# A Nanobody Facing an HPF/RaiA Family Ribosome-Associated Protein

The target is an HPF/RaiA family ribosome-associated protein from Actinomycetota; the sequence shown may be one domain of it.

Target: MELRVSAPGSHLEDADVDRIEKDLQKIDRRLSRFDEVHAEVRINKNDSHSIDFNVTLELQYGKHHLVARTENADMNQAVREAREDVLRQINDKSRGGHSSFAKRR

Starting nanobody, the first parent sequence: QVQLQESGGGLVQAGGSLRLSCKASGILSEFISLTWYRQAPGKERELVALIFGERLKITVDSVKGRFTISRDNVQNTVYLEMNNLKPEDTAVYYCNAKHARTGVRYWGQGTQVTVSS

Modelled complex:
């Protein structure tokens, strides 16, 4: 998987990077049968009155393009929730996708 | 002890290319995360790119489409291929490796990259 990270206005410490690695590794393992997986994580920090993080996770694999948008006061929780949303969407595409033709694989 | 040695830095004109190398004295496959950081004068160290395990590659948006990280476990070397360099990329570039079992991070001494306009 190739991932781009954008965190304008935020400084990612070593611990933040470690958490992002682990969260995105779970997606990478789930999609291990695909040769090309591209992802983008955009983290926007809003700190006008209280700290709040908006995370957009985009994922492209096979013919699929998935998007998760989450918001949390804790950046790591926002990223984790985006991962869980994407994993749910991946599972939905594999189960209830187009037709019984997907079952023959 | 694991030692990391960066090389390949230098002076380059804007739009130019460089390939940074980070040679490890130990077995590179023992490391779960291999990372390039950079630090410009008066600024905090920032992440540039990393590879987690064998195939999860992460890059920051500021180098989008211009920088590529790779690893060669046979040569025990991490690479940063830098294309379309900009003056804003001027910094000391550091290699970092995180050991999979202990979580200990090892740092190189850095290599200077200077991009003139």
């Amino acid at each position: 998987m190739e991932l781009r990270v954008s965190a304008p206005g935020s400084h990612l410490e070593d611990a933040d990077v470690d958490r992002i690695e682990k969260d995105l590794q779970k997606i990478d393992r789930r999609l291990s049968r695909f040769d090309e997986v591209h992802a983008e994580v955009r983290i926007n920090k809003n700190d006008s009155h209280s700290i709040d993080f908006n995370v957009t996770l985009e994922l492209q694999y096979g013919k699929h393009h998935l998007v998760a948008r989450t918001e949390n006061a804790d950046m790591n929780q926002a990223v984790r929730e985006a991962r869980e949303d994407v994993l749910r969407q991946i599972n939905d595409k594999s189960r209830g996708g187009h037709s019984s033709f997907a079952k023959r694989r | 002890q694991v030692q990391l040695q960066e090389s390949g830095g230098g002076l380059v004109q804007a739009g130019g290319s460089l390939r940074l190398s980070c040679k490890a004295s130990g077995i590179l496959s023992e490391f779960i995360s291999l990372t390039w950081y950079r630090q410009a004068p008066g600024k905090e160290r920032e992440l540039v790119a990393l590879i987690f395990g064998e195939r999860l590659k992460i890059t920051v948006d500021s180098v989008k489409g211009r920088f590529t990280i790779s690893r060669d476990n046979v040569q025990n070397t991490v690479y940063l291929e830098m294309n379309n360099l900009k003056p804003e990329d001027t910094a000391v570039y550091y290699c970092n490796a995180k050991h999979a079992r202990t979580g200990v991070r090892y740092w190189g001494q850095g290599t200077q990259v200077t991009v003139s306009s």

The structures and binding effects described here are all computed predictions; none has been measured.

## CDR2 and CDR3 at the first strand and the acidic helix

Q: Counting residues straight along the chain, Leu56 lies in the nanobody's CDR2 and packs against the target's Met1, Leu24 and Gln25. Arg105, in CDR3, forms a salt bridge with the target's Asp18. What happens when a variant carries L56D and R105H together?

A: Predicted affinity decreases sharply, so the parent sequence stays as it is. The model finds no reliable placement for this variant, which leaves no new contacts to read. A likely reason is charge: Asp56 would put a negative group near the target's Glu21 and Asp28, where a greasy side chain had been. The share due to each mutation is unknown.

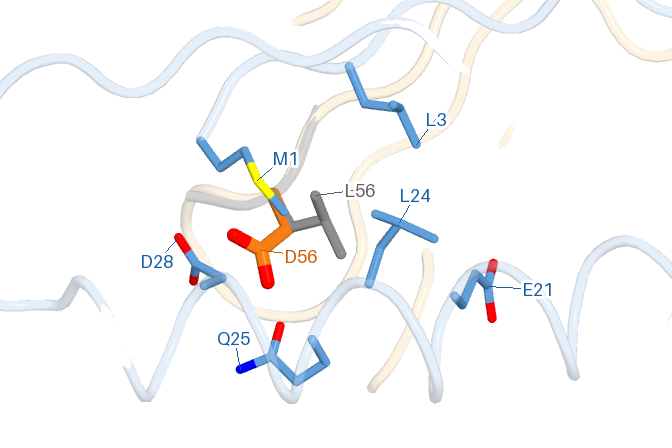
L56D laid onto the parent's pose, with the old side chain gray, the new one orange and target residues including Met1, Glu21, Leu24, Gln25 and Asp28 blue. In every panel, a dashed line is a polar contact in that particular model; the text follows the consensus of the predictions, so the two can differ.

Q: Thr59, also in CDR2, runs alongside the target's first strand, its backbone hydrogen-bonded to the backbones of the target's Leu3 and Val5. How does the single mutation T59R fare?

A: It is predicted to weaken binding, and the parent sequence is kept. No trustworthy pose emerges. The target's Arg4 sits between the two strand residues that Thr59 pairs with, so a second arginine probably brings unwelcome like charge.

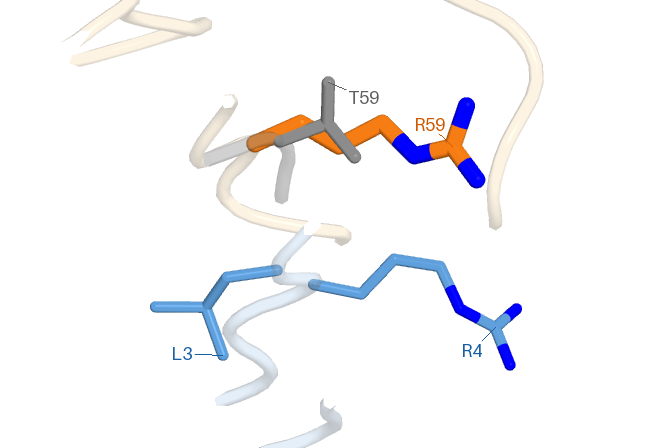
T59R beside the target's Leu3 and Arg4.

Q: Phe52 in CDR2 packs on the target's Glu21 and Gln25, while Leu56 covers Met1, Leu24 and Gln25. What if both become larger aromatics, through F52W and L56F?

A: This variant does much worse in the predictions, and the parent sequence is unchanged. Its binding pose cannot be modelled with confidence. Perhaps the added bulk is too much for the space available, but the pair alone cannot show which mutation is at fault.

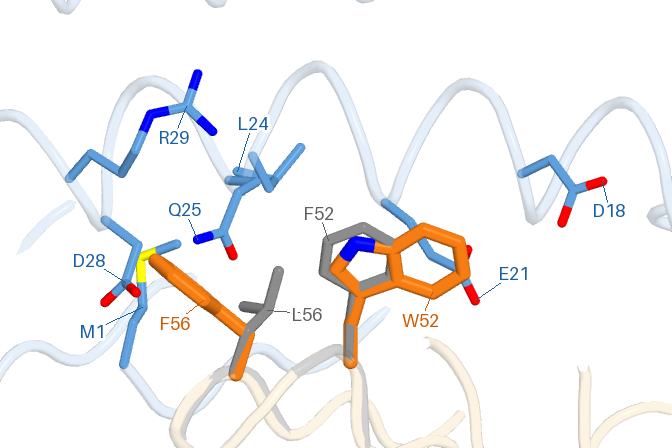
F52W and L56F laid onto the parent's pose, near the target's Glu21, Leu24, Gln25 and Asp28.

Q: Arg55 in CDR2 forms a salt bridge with the target's Asp28 and packs on it, and its backbone hydrogen-bonds to that of Met1. Arg105 still pairs with the target's Asp18. What do R55K and R105F do together?

A: Predicted affinity falls by a large margin, and the parent sequence stands. Again the model gives no dependable arrangement. R105F removes a positive charge that faced an aspartate, which probably hurts; R55K keeps its charge, and its part in the loss can't be separated here.

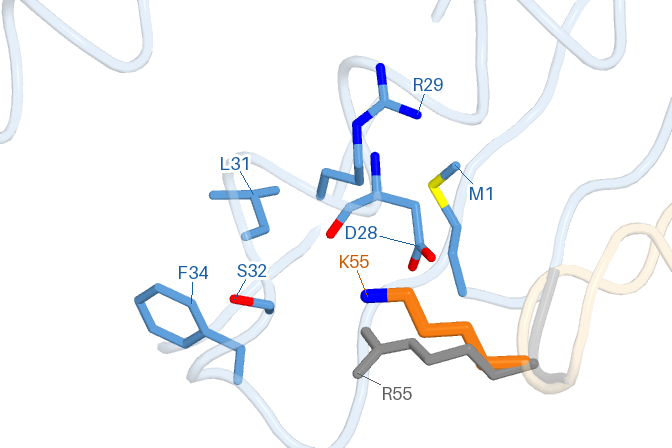
R55K laid onto the parent's pose, near the target's Met1, Asp28, Ser32 and Phe34.

Q: Now take L56F by itself. Leu56 rests on the target's Met1, Leu24 and Gln25. Does phenylalanine suit this spot?

A: Yes: predicted affinity increases, and this variant becomes the new parent sequence. Phe56 keeps all three contacts and adds packing on the target's Glu21 and Asp28, probably because the larger, flat ring covers more surface. The result also suggests that the earlier pair failed because of F52W, or because of the two mutations in combination, rather than through L56F alone.

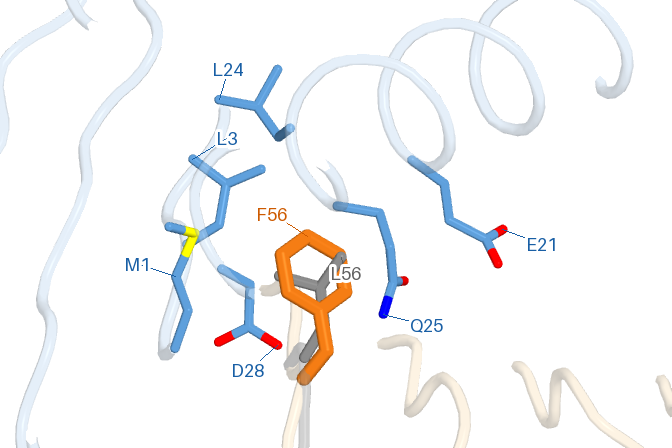
L56F among the target's Met1, Glu21, Leu24, Gln25 and Asp28.

## CDR1 and the length of CDR2

Q: Ser33 in CDR1 makes only slight contact with the target's Glu21. Arg55 bridges to Asp28, and its side chain now also hydrogen-bonds to the backbone of the target's Phe34. What follows from S33F with R55K?

A: The variant is predicted to weaken binding severely, so the parent sequence with Phe56 remains. No believable pose is available. A large aromatic in place of a small serine may crowd the acidic helix, yet R55K could equally be responsible.

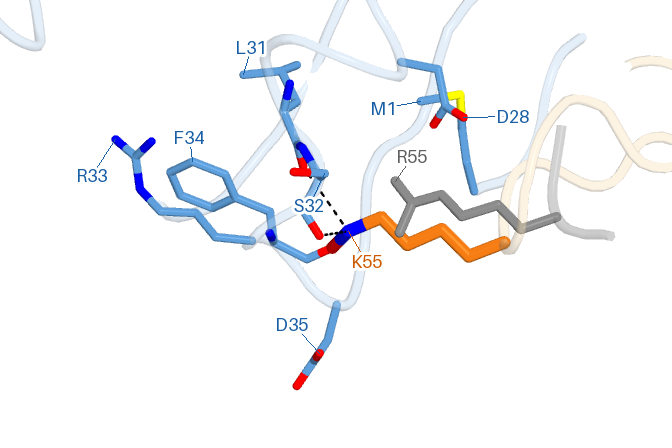
R55K near the target's Met1, Asp28, Ser32 and Phe34.

Q: Phe52 packs on the target's Glu21 and Gln25; Ile58, further along CDR2, packs on Leu3, Val5 and Glu21. Suppose both are trimmed, by F52L and I58G?

A: Predicted affinity decreases, and the variant is set aside. Leu52 still packs on Glu21 and Gln25, but Gly58 has only faint contact with the target's Met1 and Leu3. Elsewhere, Ser33 and Arg105 gain contacts with Glu21, while Leu47 loses its packing on Val17. Glycine has no side chain to cover the greasy strand, a probable cause, though F52L may contribute.

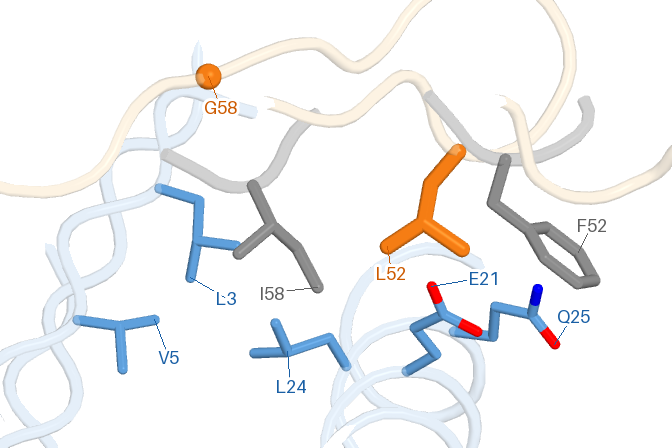
F52L and I58G near the target's Leu3, Val5, Glu21 and Gln25.

Q: What does R55K do with no partner mutation? Arg55 still has its salt bridge to the target's Asp28, its side-chain hydrogen bond to the backbone of Phe34, and its own backbone bond to Met1.

A: Alone, it is still predicted to weaken binding greatly, and the parent sequence holds. The model cannot place the variant with confidence. Since lysine is also positive, charge alone seems not to be enough; arginine's broader head, with more hydrogen-bonding groups, may be what matters.

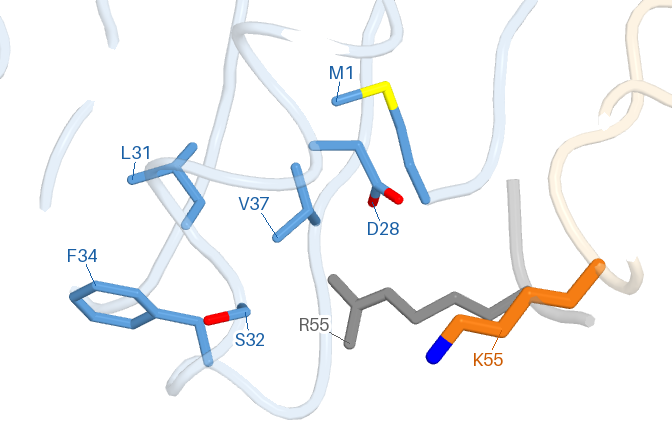
R55K, as a single mutation, near the target's Met1, Asp28, Ser32 and Phe34.

Q: Next, two greasy CDR2 side chains become charged: F52E, where Phe52 packs on the target's Glu21 and Gln25, and I58K, where Ile58 packs on Leu3, Val5 and Glu21. What is the effect?

A: A steep drop in predicted affinity, with no change of parent sequence. There is no convincing pose to inspect. Glu52 would probably meet like charge at the target's Glu21, and Lys58 would trade a greasy contact with Leu3 and Val5 for a charged one. The two effects can't be told apart.

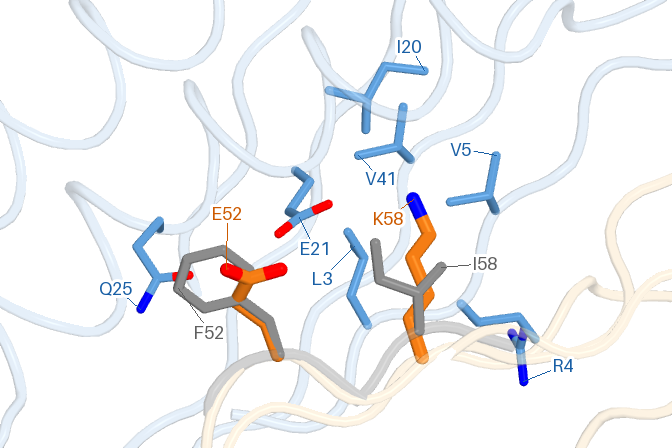
F52E and I58K laid onto the parent's pose, near the target's Leu3, Val5, Glu21 and Gln25.

Q: Phe56 packs on the target's Met1, Glu21, Leu24, Gln25 and Asp28. Can a smaller, branched greasy residue, introduced by F56I, replace it?

A: Not well, by these predictions: binding is expected to weaken, and Phe56 is retained. Ile56 keeps only the packing on Gln25 and Asp28, and the nanobody's Glu44 loses its contact with the target's His11. The smaller side chain likely covers too little surface.

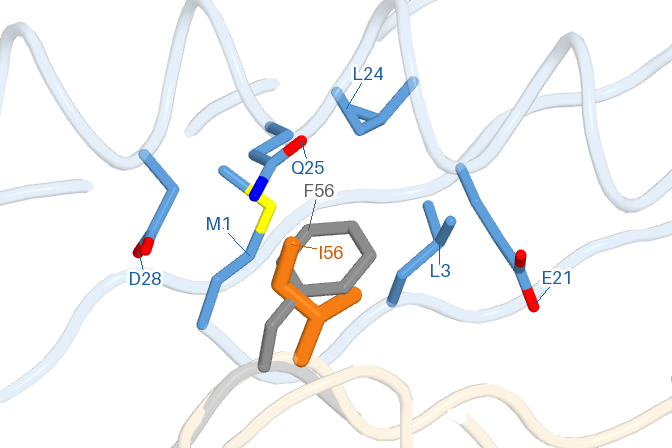
F56I near the target's Met1, Glu21, Leu24, Gln25 and Asp28.

## The aromatic and basic side chains over the helix

Q: F52Y adds a hydroxyl to the ring that packs on the target's Glu21 and Gln25. R105K swaps one positive side chain for another at the salt bridge with Asp18. How does a variant with both compare?

A: It is predicted to strengthen binding by a large margin and becomes the parent sequence. Tyr52 and Lys105 keep the contacts of the residues they replace. Around them, Ser33 gains a hydrogen bond to the target's Glu21, Arg55 gains one to the backbone of Leu31, and Phe56 reaches Leu3; Tyr37 loses its hydrogen bond to Asp14. These modest shifts don't clearly explain so large a gain, and neither mutation can claim it alone.

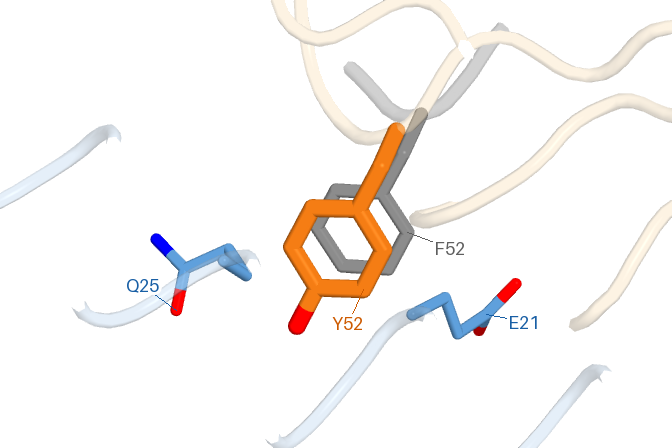
F52Y beside the target's Glu21 and Gln25.

Q: In this parent sequence the side chain of Arg55 bridges to the target's Asp28, packs on Ser32 and hydrogen-bonds to the backbones of Leu31 and Phe34. Lys57 pairs through its backbone with Met1 and Leu3. What comes of R55G with K57Q?

A: Predicted affinity collapses, and the parent sequence stays. No reliable pose is produced. Glycine cannot supply any of Arg55's side-chain contacts, which is probably a heavy loss; what K57Q adds to it is unclear.

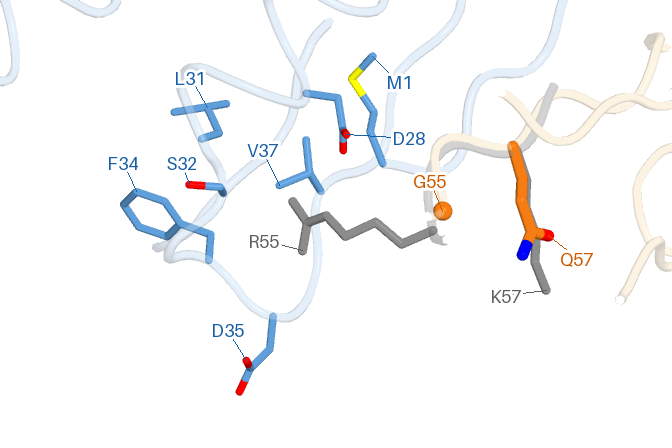
R55G and K57Q laid onto the parent's pose, near the target's Met1, Asp28, Ser32 and Phe34.

Q: Phe56 now packs on the target's Met1, Leu3, Glu21, Leu24, Gln25 and Asp28. Could F56N succeed by offering hydrogen bonds instead?

A: The variant is predicted to weaken binding, so Phe56 stays. Asn56 does hydrogen-bond to Asp28 and to the backbone of Met1, and it packs on Leu24 and Asp28. However, Arg55 loses its side-chain bonds to the backbones of Leu31 and Phe34. The new polar contacts probably don't make up for the lost aromatic coverage.

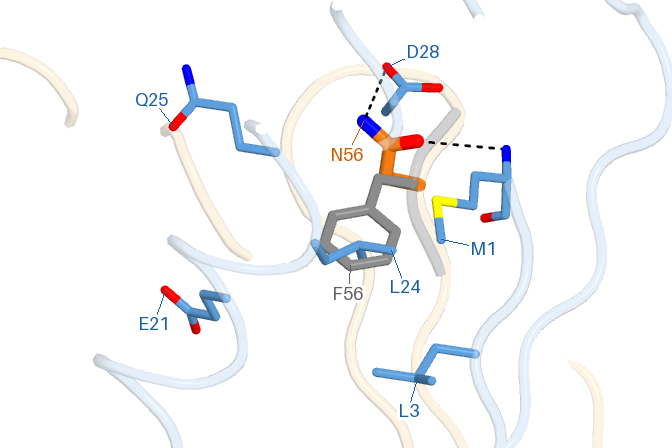
F56N near the target's Met1, Glu21, Leu24, Gln25 and Asp28.

Q: Tyr52 packs on the target's Glu21 and Gln25, and Thr59 pairs by backbone with Leu3 and Val5. What if Y52Q and T59E arrive together?

A: Predicted affinity is essentially unchanged, and the variant is not carried forward. Gln52 hydrogen-bonds to Glu21 and Gln25. Glu59 keeps the strand pairing and adds a salt bridge to the target's Arg4, a sensible match of opposite charges. That gain may offset a cost from losing the aromatic ring, but the pair can't confirm it.

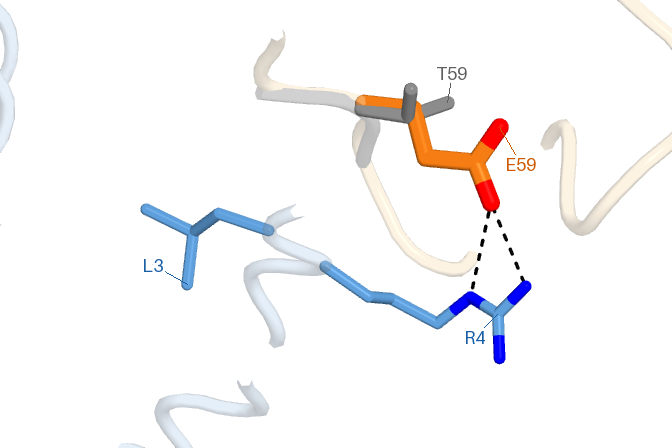
T59E beside the target's Leu3 and Arg4.

Q: Does R55K behave differently in the present parent sequence, where Arg55 touches the target's Met1, Asp28, Leu31, Ser32 and Phe34?

A: No. It is again predicted to weaken binding greatly, and it is not kept. The pose is once more too uncertain to interpret. Lysine preserves the charge but has fewer hydrogen-bonding groups, so it probably cannot replace arginine's several contacts.

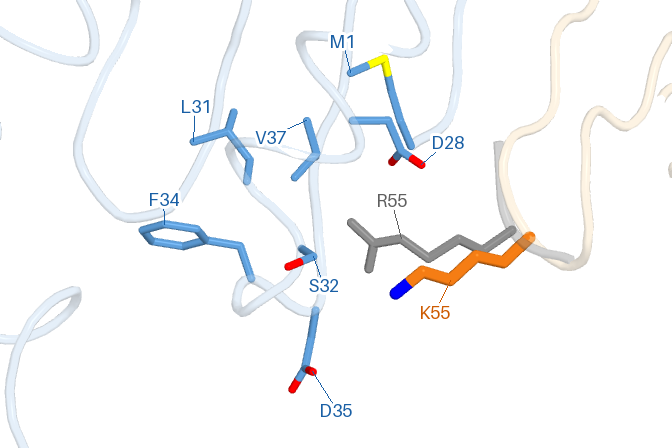
R55K in the current parent sequence, near the target's Met1, Asp28, Ser32 and Phe34.

## CDR2 from its base to its tip

Q: Leu50, at the start of CDR2, only grazes the target's Val17 and Glu21; Tyr52 packs on Glu21 and Gln25. What do L50F and Y52K achieve together?

A: Predicted affinity decreases, and the parent sequence is kept. Phe50 packs on Glu21, and Lys52 forms a salt bridge with the same residue. But Lys52 also sits near the target's Arg29, a like charge that may offset the benefit, and hydrogen bonds from Ser33 to Glu21 and from Arg55 to the backbone of Leu31 disappear. The blame can't be divided.

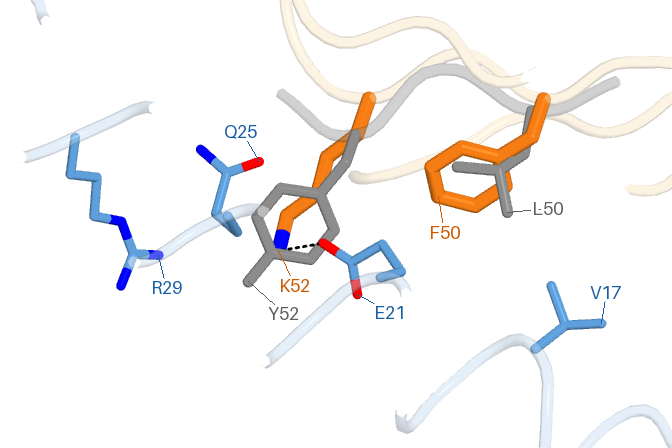
L50F and Y52K near the target's Val17, Glu21, Gln25 and Arg29.

Q: Glutamine is polar and can hydrogen-bond, but it is uncharged. Is R55Q enough to hold the target's Asp28 and the backbones of Leu31 and Phe34?

A: Apparently not: the predicted loss is large, and Arg55 remains. The model offers no secure pose. Losing the positive charge opposite Asp28 is the likeliest problem.

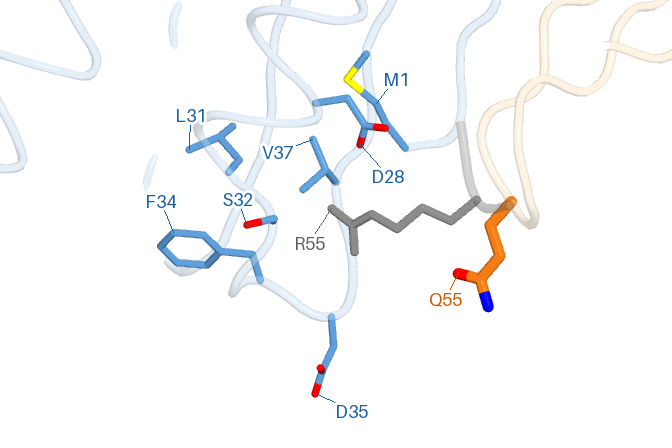
R55Q near the target's Met1, Asp28, Ser32 and Phe34.

Q: Ser33 hydrogen-bonds to the target's Glu21, and Ile58 packs on Leu3, Val5 and Glu21. How do S33T and I58F fare as a pair?

A: Much worse than the parent sequence, according to the predictions, so neither is adopted. The pose is left unresolved. S33T is a small change that keeps the hydroxyl; I58F adds more bulk and may fit poorly against the strand, although the pair does not prove it.

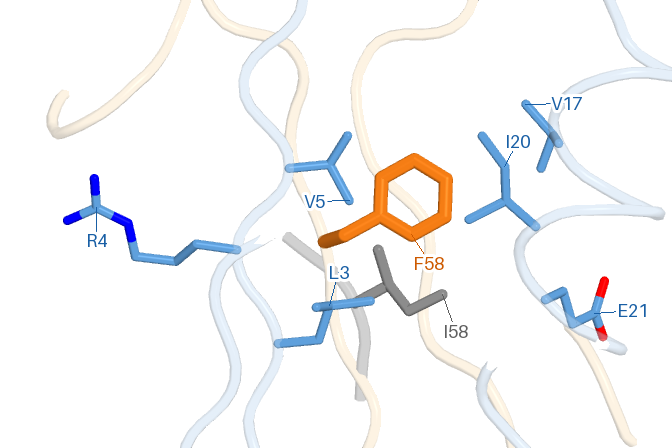
I58F near the target's Leu3, Val5, Val17 and Glu21.

Q: If phenylalanine at position 56 packs on the target's Met1, Leu3, Glu21, Leu24, Gln25 and Asp28, does the still larger ring of F56W do more?

A: It is predicted to weaken binding severely, and the parent sequence keeps Phe56. No confident placement results. Tryptophan is aromatic too, so size is the likelier obstacle: the space probably suits phenylalanine but not a bulkier ring.

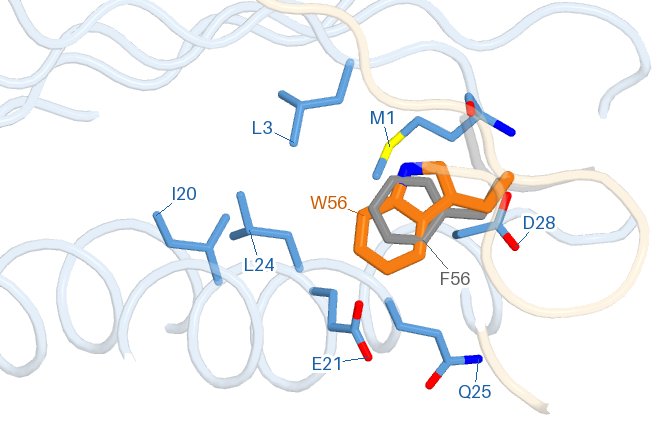
F56W laid onto the parent's pose, near the target's Met1, Glu21, Leu24, Gln25 and Asp28.

## The whole interface

The best design overall is the parent sequence that carries L56F, F52Y and R105K. Its predicted affinity is far higher than that of the starting nanobody.

Final design: QVQLQESGGGLVQAGGSLRLSCKASGILSEFISLTWYRQAPGKERELVALIYGERFKITVDSVKGRFTISRDNVQNTVYLEMNNLKPEDTAVYYCNAKHARTGVKYWGQGTQVTVSS

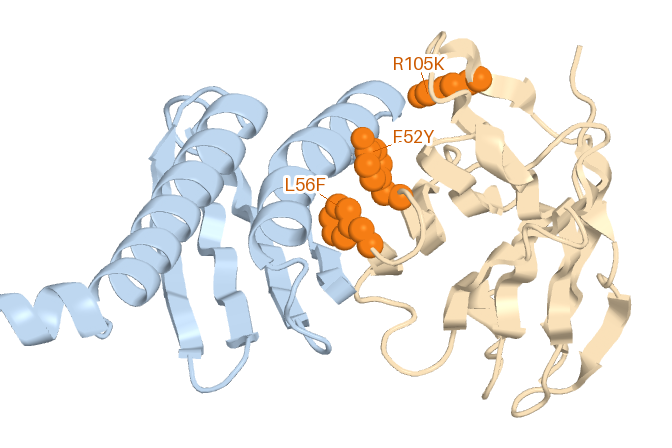
The whole final complex, with the target pale blue, the nanobody pale orange and the side chains that differ from the start shown as orange spheres.

## What this target wants from a binder

The predictions favor a CDR2 that pairs with the target's first strand while its side chains reach the neighboring acidic helix. Position 55 needs arginine: lysine and glutamine each fail badly as single mutations, and glycine fails in a pair. Position 56 favors phenylalanine. Leucine, isoleucine and asparagine are predicted to bind less well there, tryptophan much less well, and aspartate appears only in a failed pair.

Other positions were changed mostly in pairs, so their lessons are softer. Position 52 seems to suit tyrosine, and position 105 a positive side chain facing Asp18; their joint gain cannot be split. Position 58 is best left as isoleucine against Leu3 and Val5, since glycine, lysine and phenylalanine all appear in losing pairs. At position 59, avoid arginine near the target's Arg4; glutamate seems tolerable, though it was seen only alongside Y52Q. Small Ser33 is a sensible choice to keep, but its replacements were never isolated.

In general, the predictions favor positive charge toward Asp18 and Asp28, a well-sized aromatic over the helix, and greasy cover on the strand. They advise against negative charge beside the helix's acids, and against assuming that a bigger side chain, or one of equal charge, will do the same job.